Editing a minibinder against a galectin

The target is a galectin from placental mammals (Eutheria), possibly one domain of it.

Target sequence: VEATQPIQVGMSIYIQGVASEHMKRFFVNFEVGHGQGADVAFHFNPRFDGWDKVVLNSKQNGSWGNEERKMSMPFRKGAAFELVFMVLTEHFKVYANGQHLFDFSHRFSAFQRVDLVEIHGDVTLSYVQI

Starting minibinder sequence: MSVSYLALELEDGRRYYIRRSASGRLEVYDSRGRLVSSRDLDPDLASEAIEEIRRNRPDVEIRVIAVVTERAFEALLRRARQ

Modelled complex:
């Protein structure tokens, strides 16, 4: 397998895992610059510690942008999941468990320079593919 | 396609940097960027690395960072070696 390029239009990021029985939050970050202060082209953040929601945002020059909040919650505590992010010209297209959730419009051109995909939180991963 | 470059951070602060060499071997580097393991592995890189850590540290939460480019992976190793 040869993963020698930043994320490009037409690529998909495929994640499989299990949500913790005690899940509060997890996130997936598409990051540029691989270090402290890295920009986040797309922050995908399911939350159960309040109203169930999925929070979407971006971070540029250390500052978070405007949150987009989605009330659809495809994840269940203790359950296995599949999560797919498709990188398209105008947006990231997101699927969970085979179902289209939403699209997140690109906020800045740096999305094509994404070189890290970070997954963190109350999940256990079994498979990641770019 | 599996990932070719991976960074893992354990909840106790330890970090591993993992890549598949041109020969197909799995190379594991420690928190200081030193090569500490090299194995022949056929399965998906992320799955194999996670399983190996879980065999040795089954109670530790693992943060998974899929590194997309060799340039980004090498930058992480250089920072670890400082």
């Amino acid at each position: 397998v040869e993963a020698t390029q930043p994320i490009q239009v037409g690529m998909s990021i495929y994640i499989q895992g299990v949500a913790s029985e005690h899940m509060k939050r997890f996130f997936v970050n598409f990051e540029v610059g691989h270090g402290q202060g890295a920009d986040v082209a797309f922050h995908f953040n399911p939350r159960f510690d309040g109203w169930d929601k999925v929070v979407l945002n971006s971070k540029q020059n250390g500052s978070w942008g405007n949150e987009e909040r989605k009330m659809s919650m495809p994840f269940r505590k203790g359950a296995a999941f599949e999560l797919v992010f498709m990188v398209l010209t105008e947006h990231f297209k997101v699927y969970a468990n085979g179902q289209h959730l939403f699209d997140f419009s690109h906020r800045f051109s740096a999305f094509q320079r994404v070189d890290l995909v970070e997954i963190h939180g109350d999940v256990t991963l079994s498979y990641v593919q770019i | 396609m599996s990932v070719s470059y991976l960074a893992l951070e354990l909840e106790d602060g330890r970090r591993y940097y993992i890549r598949r060499s041109a020969s197909g071997r799995l190379e594991v580097y420690d928190s200081r960027g030193r090569l500490v393991s090299s194995r022949d592995l056929d399965p998906d890189l992320a799955s194999e690395a996670i399983e190996e850590i879980r065999r040795n540290r089954p109670d530790v939460e693992i943060r998974v960072i899929a590194v997309v480019t060799e340039r980004a992976f090498e930058a992480l190793l250089r920072r670890a070696r400082q």

Every structure and outcome here is a computer prediction, and none has been tested by experiment.

Variant 1. We compare E61A+A66V+V68I+A75E with the starting design, and the computed outcome is strongly negative for binding. Originally, binder Ala66 and Val68 make backbone hydrogen bonds to target Val117 and Asp115, pairing strand with strand, while binder Ala75 rests on target His34. The variant has no reliable placement. Larger side chains may crowd this seam, outweighing any benefit of removing binder Glu61 from beside the similarly charged target Asp122.

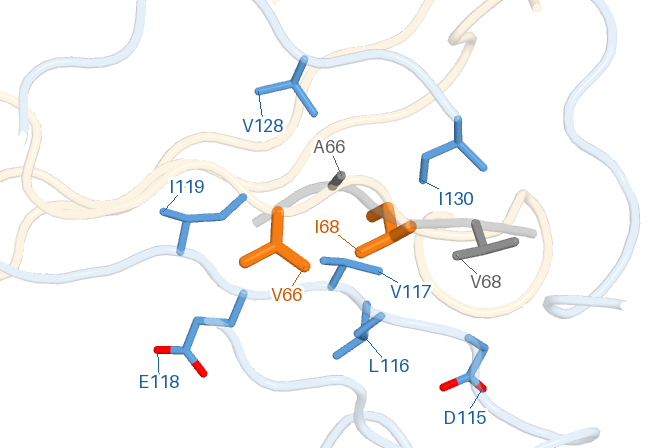
V68I and A66V are overlaid on the earlier pose near target Asp115 to Ile119, with old side chains gray, new ones orange and target residues blue. Only one of the repeated predictions is pictured each time, with dashes for its possible hydrogen bonds; the discussion ignores those that don't recur across predictions.

Variant 2. Here's the takeaway for R63L+V64M: predicted binding deteriorates sharply. In the starting design, binder Arg63 forms a salt bridge with target Glu118 and a hydrogen bond with target His120. Binder Val64 pairs with the backbone of target Ile119 and touches target Leu125. Leucine cannot supply arginine's polar interactions, and methionine is longer than valine. Either could explain why no dependable pose emerges.

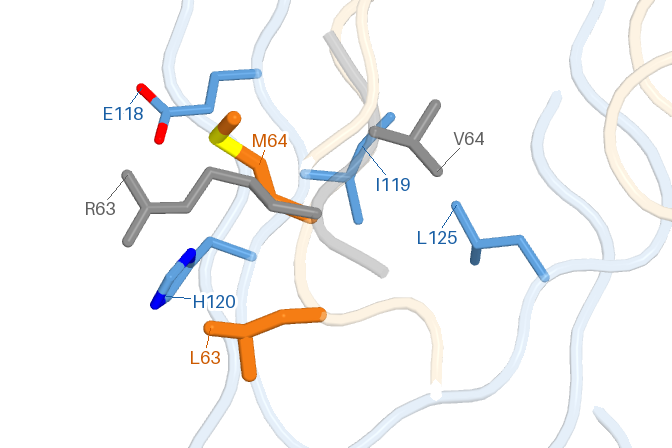
R63L and V64M are shown with target Glu118, Ile119, His120 and Leu125.

Variant 3. With the starting design as the baseline, S4T+D44E+R63I+R79N greatly lowers predicted affinity. Binder Ser4 and Arg79 only graze the target, and binder Asp44 lies against target Tyr127. Replacing binder Arg63 again removes its salt bridge, which makes it a suspect, but the variant's position is too uncertain to trace the cause.

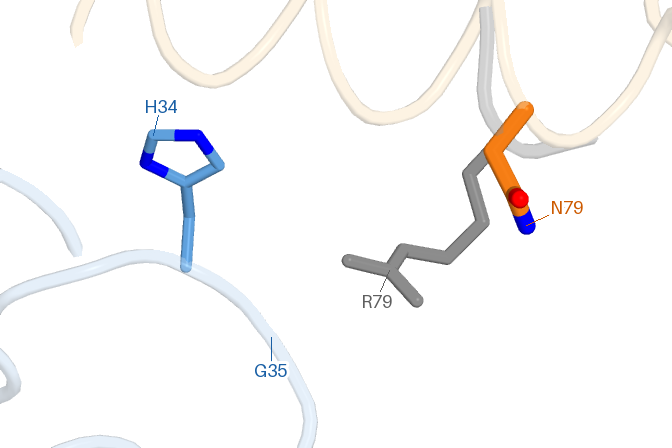
R79N is overlaid on the earlier pose beside target His34 and Gly35.

Variant 4. In the M1F+S2L+R54Q+L76F variant, the modelled bond with the target is far weaker than in the starting design. Before the edits, binder Met1 packs and hydrogen-bonds with target Gln129, binder Arg54 leans on target Thr124, and binder Ser2 and Leu76 make only glancing contact. Afterward, there is no convincing complex. Extra hydrophobic bulk around the rim apparently finds nothing useful to hold.

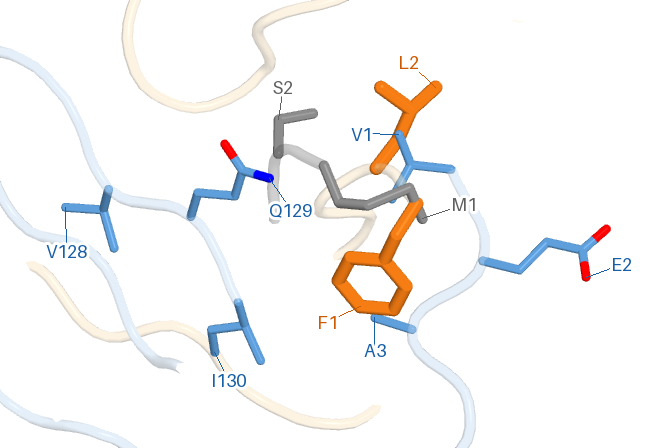
M1F and S2L are overlaid on the earlier pose near target Val1 to Ala3 and Val128 to Ile130.

Variant 5. Let's talk about M1N+I50M. It badly hurts predicted binding, and the binder no longer settles in a clear position. Asparagine is shorter and more polar than binder Met1, so it may pack less well against target Gln129. Binder Ile50 only brushes target Leu125. These modest contacts do not explain such a large loss.

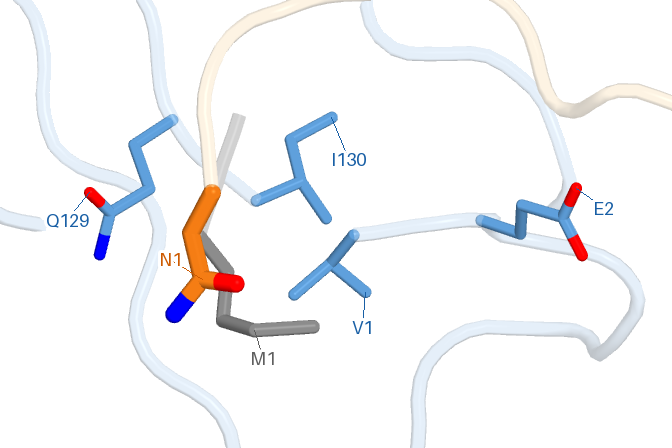
M1N is shown with target Val1, Glu2, Gln129 and Ile130.

Variant 6. As a variant of the starting design, M1E+R63K+V64P+A66M is predicted to be a much weaker binder. Lysine keeps the charge at binder position 63, but proline at 64 lacks the backbone hydrogen that strand pairing uses, which may break the link to target Ile119. Binder Met1 by target Gln129 and binder Ala66 by target Val117 change too, so the lack of a credible pose could have several causes.

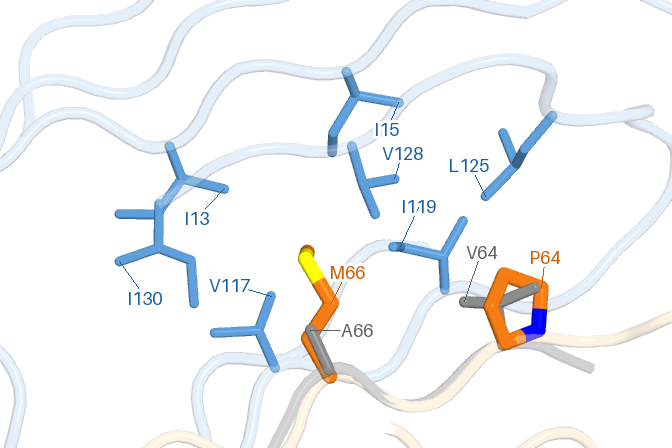
A66M and V64P are shown with target Ile13, Val117, Ile119, Leu125 and Val128.

Variant 7. We compare I50M+A75Y with the starting design, and the computed outcome is heavily negative for binding, with no trustworthy arrangement of the chains. Binder Ala75 sits against target His34, where tyrosine may be too large. However, I50M, near target Leu125, also appears in variant 5 and could contribute to both losses.

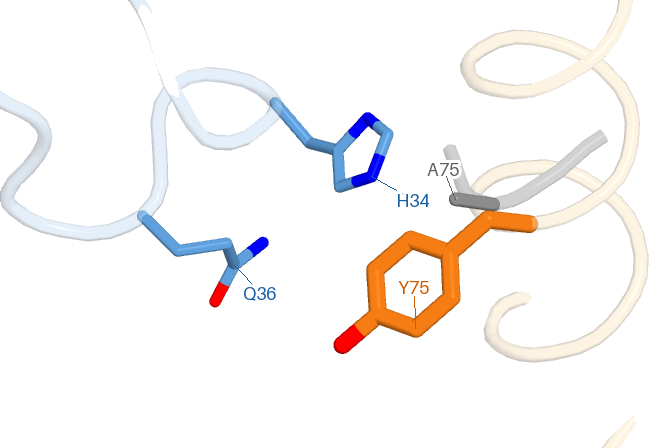
A75Y is shown beside target His34 and Gln36.

Variant 8. Here's the takeaway for A46F+I65Y: predicted binding improves. Binder Ala46 hardly reaches target Val128, whereas Phe46 spreads across target Leu125, Ser126, Tyr127 and Val128. The ring plausibly covers a largely hydrophobic surface that alanine leaves open. Binder Tyr65 keeps isoleucine's packing on target Leu116 and Glu118 and adds a hydrogen bond to Glu118. Nearby, binder Ala66 gains contact with target Ile130, while binder Val67 slips off target Leu116. Either edit could be helping, and both carry forward into the best design so far.

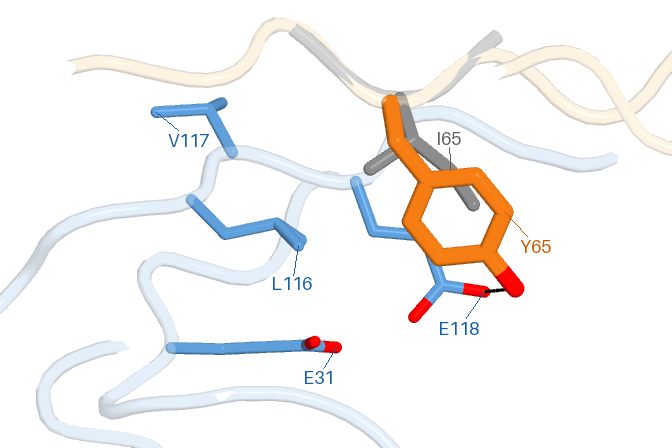
I65Y is shown with target Glu31, Leu116, Val117 and Glu118.

Variant 9. With the best design so far as the baseline, F46Y+E61A+Y65L+E70K steeply lowers predicted affinity. Tyrosine puts a hydroxyl on the binder ring that covers target Leu125 to Val128, and leucine at 65 cannot hydrogen-bond to target Glu118. Changing binder Glu61 and Glu70 removes like-charge pairings with target Asp122 and Glu2, yet no stable placement is found. Any electrostatic relief seems insufficient.

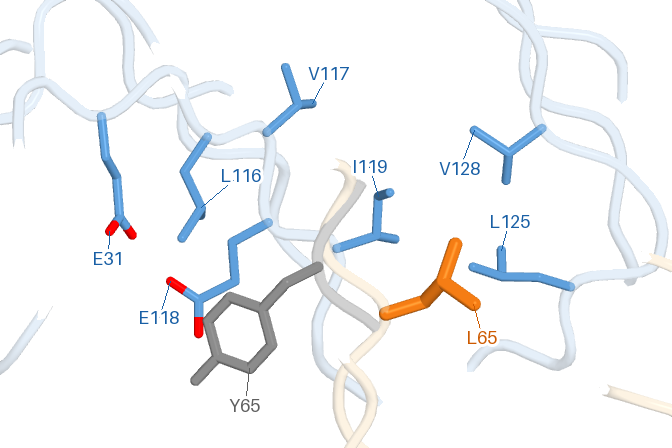
Y65L is shown with target Leu116, Val117, Glu118 and Ile119.

Variant 10. In the F46N+T69I variant, the modelled bond with the target is much weaker than in the best design so far. Asparagine replaces the broad ring of binder Phe46 with a small polar group. Isoleucine removes the hydroxyl of binder Thr69, which nestles against target Ala3 to Pro6. The pose becomes unreliable, perhaps because separate patches are disturbed at once.

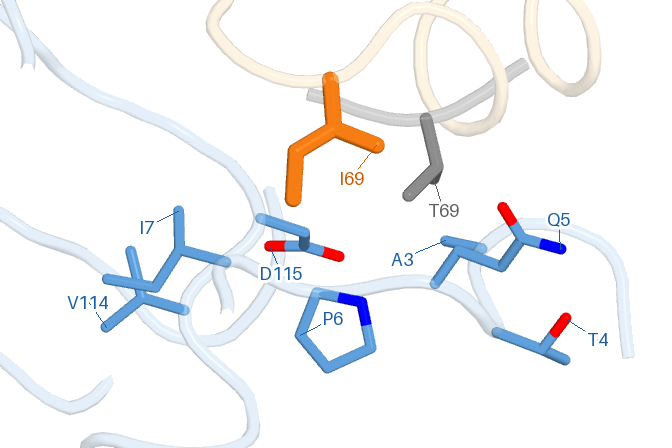
T69I is shown with target Ala3 to Ile7, Val114 and Asp115.

Variant 11. Let's talk about V64F+A66E. It severely hurts predicted binding relative to the best design so far. Binder Val64 and Ala66 pair with target Ile119 and Val117, and their small side chains meet target Leu125 and Ile130. A bulky ring and a negative charge probably fit poorly in this hydrophobic seam as it is arranged here, though the variant gives no firm pose to inspect.

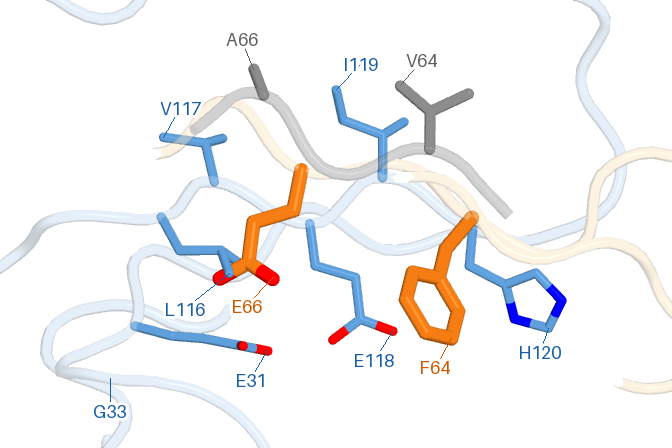
V64F and A66E are overlaid on the earlier pose along target Leu116 to His120.

Variant 12. As a variant of the best design so far, F46L+E61Q+T69E+L76N is predicted to be a far weaker binder, with no well-defined complex. Leucine offers less surface than binder Phe46 to target Leu125 through Val128. Glutamate at binder position 69 brings charge toward target Ala3 to Pro6, and asparagine replaces the binder leucine touching target His34. Any of these might outweigh neutralizing binder Glu61.

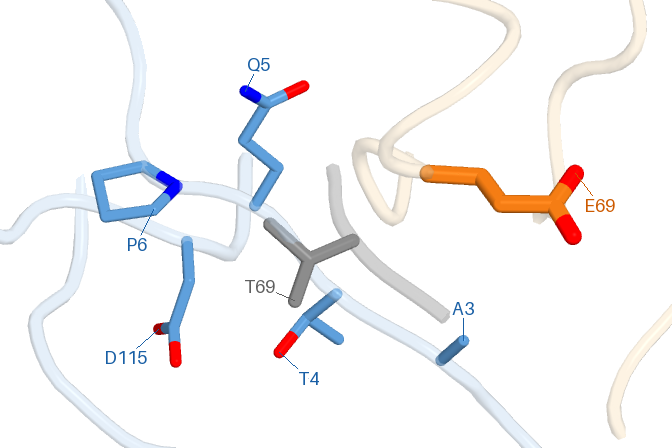
T69E is shown with target Ala3 to Pro6 and Asp115.

Variant 13. We compare V3I+F46N with the best design so far, and the computed outcome is negative for binding. Binder Ile3 packs against target Val128, which valine only skims. Binder Asn46 touches Val128 too and hydrogen-bonds to its backbone, but gives up the ring's contacts with target Leu125, Ser126 and Tyr127. Elsewhere, binder Arg54 gains target Thr124 and binder Val68 loses target Ile7. The new hydrogen bond seems a poor trade for broad packing. Because this pose survives, T69I may have added to the larger loss in variant 10.

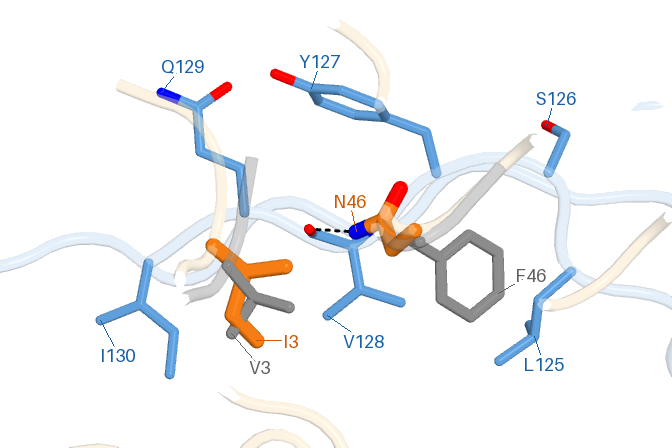
F46N and V3I are shown along target Leu125 to Ile130.

Variant 14. Here's the takeaway for Y16L+F46A+R63Y+Y65I: predicted binding falls far below the best design so far. Binder positions 46 and 65 return to their starting residues, surrendering the aromatic contacts. The starting design does have a defined interface and this variant does not, which points to the other edits as well. R63Y removes the arginine that engages target Glu118 and His120 in the starting design. Binder Tyr16 has no lasting target contact, so Y16L might act through the fold.

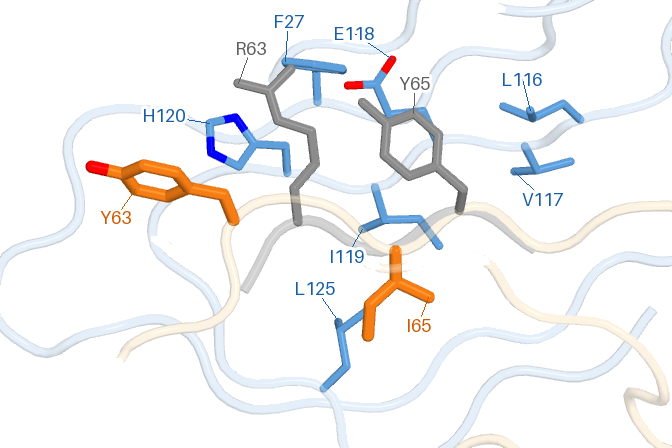
Y65I and R63Y are overlaid on the earlier pose near target Leu116 to His120 and Leu125.

Variant 15. With the best design so far as the baseline, V67F+L76T raises predicted affinity. Binder Val67 just grazes target Asp115, whereas Phe67 packs against target Leu116, a natural hydrophobic partner. Binder Thr76 touches target His34 more lightly than leucine does. Binder Asp44 regains target Tyr127, but binder Tyr65 loses its hydrogen bond to target Glu118, and binder Ala66 and Val68 lose target Ile130 and Ile7. The new ring is a plausible, though untested, cause of the gain. Both edits carry forward.

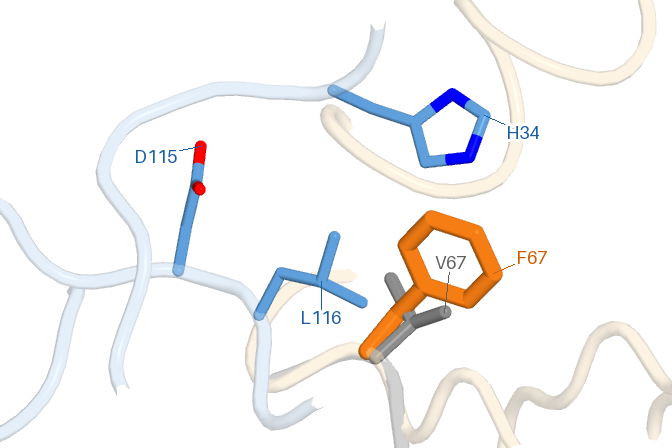
V67F is shown with target His34, Asp115 and Leu116.

Variant 16. In the F46T+A66F+F67S+T76N variant, the modelled bond with the target is drastically weaker than in the best design so far. Small polar residues replace binder Phe46, on target Leu125 to Val128, and binder Phe67, on target Leu116. A ring at binder position 66, opposite target Val117, does not compensate, and binder Thr76 has little contact to lose. No clear pose remains, probably reflecting lost packing, new crowding or both.

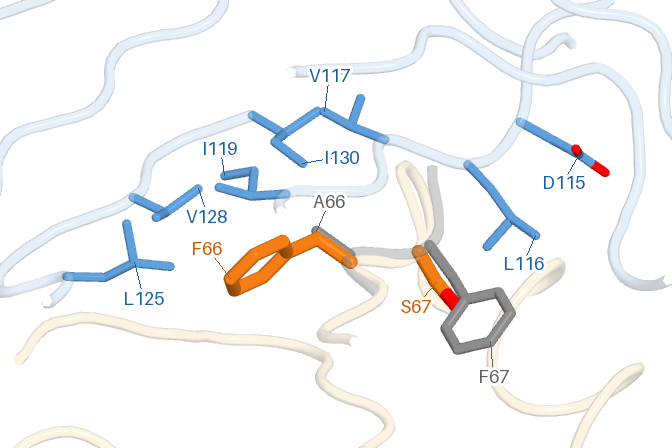
A66F and F67S are shown with target Asp115 to Val117, Ile119, Val128 and Ile130.

Variant 17. Let's talk about L26M+Y65V+V68M+T76L. It helps predicted binding over the best design so far, and all four edits carry forward. The pose shifts, with the binder's pairing strand sliding by one residue. Binder Val65 leaves tyrosine's place on target Leu116 and Glu118 and takes over from binder Val64, pairing with target Ile119 and touching target Leu125. Binder Met68 packs on target Leu116, while the backbone bond to target Asp115 passes from position 68 to binder Thr69.

Neighbouring side chains along a strand point in opposite directions, so the slide exchanges their surroundings. Binder Phe67 now lies among target Ile13, Val117, Ile119, Val128 and Ile130, and burying that ring may explain the gain. Binder Val64 moves onto target Glu118 and His120, and binder Arg63 pairs with target Gly121. Binder Val3 loses target Val128 and Gln129, and binder Asp44 loses target Tyr127. Binder Met26 makes no steady contact and Leu76 only light ones. Which edit triggers the slide is unresolved.

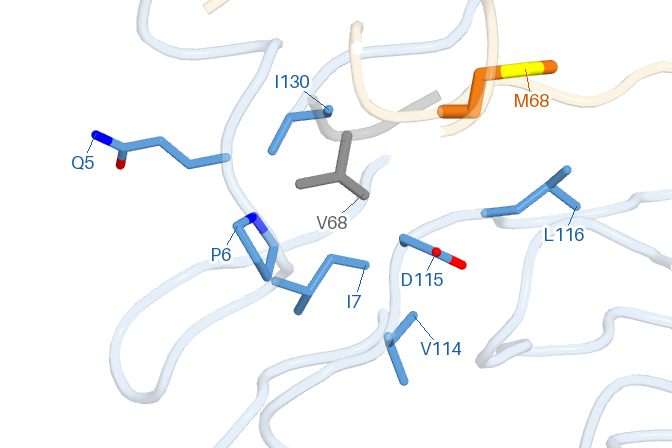
V68M is shown with target Gln5 to Ile7, Val114 to Leu116 and Ile130.

Variant 18. As a variant of the best design so far, R63Y+A72F is predicted to be a much weaker binder. Binder Tyr63 keeps arginine's contact with target His120 and its backbone bond to target Gly121, and adds packing on Gly121. Binder Phe72 touches target Leu116 instead of alanine's partners, target His34 and Asp115. The ring may be too large for alanine's spot, or arginine's charge may still matter. The contacts alone do not account for so large a drop.

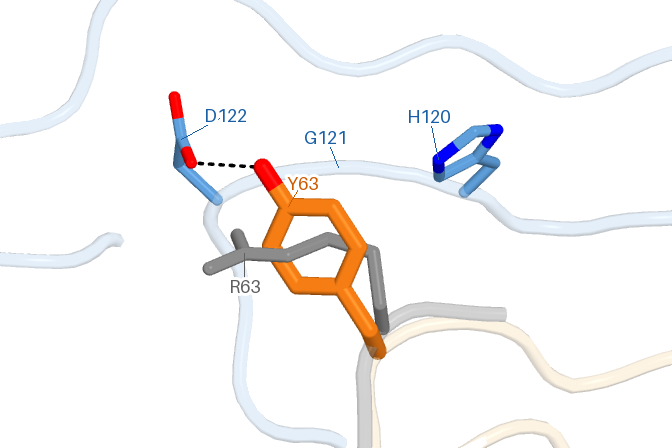
R63Y is shown beside target His120, Gly121 and Asp122.

The best design overall is variant 17. It differs from the start by L26M+A46F+I65V+V67F+V68M, is predicted to bind far better, and has a confidently modelled interface.

Final minibinder sequence: MSVSYLALELEDGRRYYIRRSASGRMEVYDSRGRLVSSRDLDPDLFSEAIEEIRRNRPDVEIRVVAFMTERAFEALLRRARQ

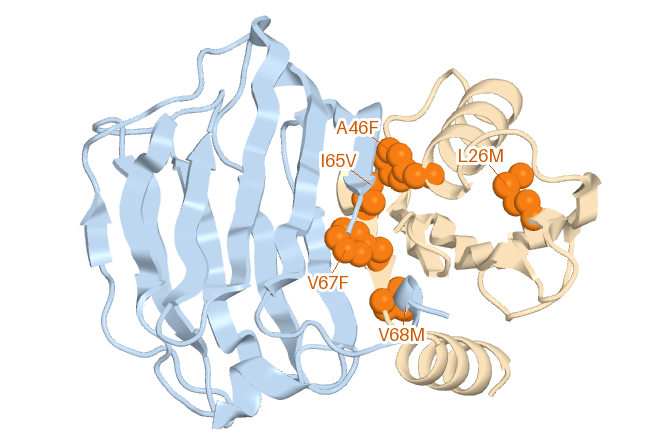
The whole final complex is shown with the target pale blue, the binder pale orange and the side chains that differ from the start as orange spheres.

So what does this target want? The predictions favor a binder strand that pairs with its backbone, with binder Arg63, Val65, Phe67 and Thr69 bonded to target Gly121, Ile119, Val117 and Asp115. They favor a compact hydrophobic side chain at binder position 65 and a large one at 67, among the target's isoleucines and valines. On the strand's other face, binder Val64, Ala66 and Met68 cover target His120, Glu118 and Leu116. Beside the strand, they favor phenylalanine at binder position 46, across target Leu125 to Val128. At the edges, binder Met1 and Val3 meet target Ile130, Thr69 meets target Thr4 to Pro6, and the small Ala72 and Ala75 meet target His34.

The predictions argue against proline in the pairing strand, charge in the hydrophobic seam, and bulk at binder positions 72 and 75. Every variant that replaces binder Phe46 or Arg63 also fares worse, although Arg63 makes no salt bridge in the final pose. Since the edits always come in groups, these preferences are inferences, and they depend on how the strands line up: a slide of one residue changes what each position needs.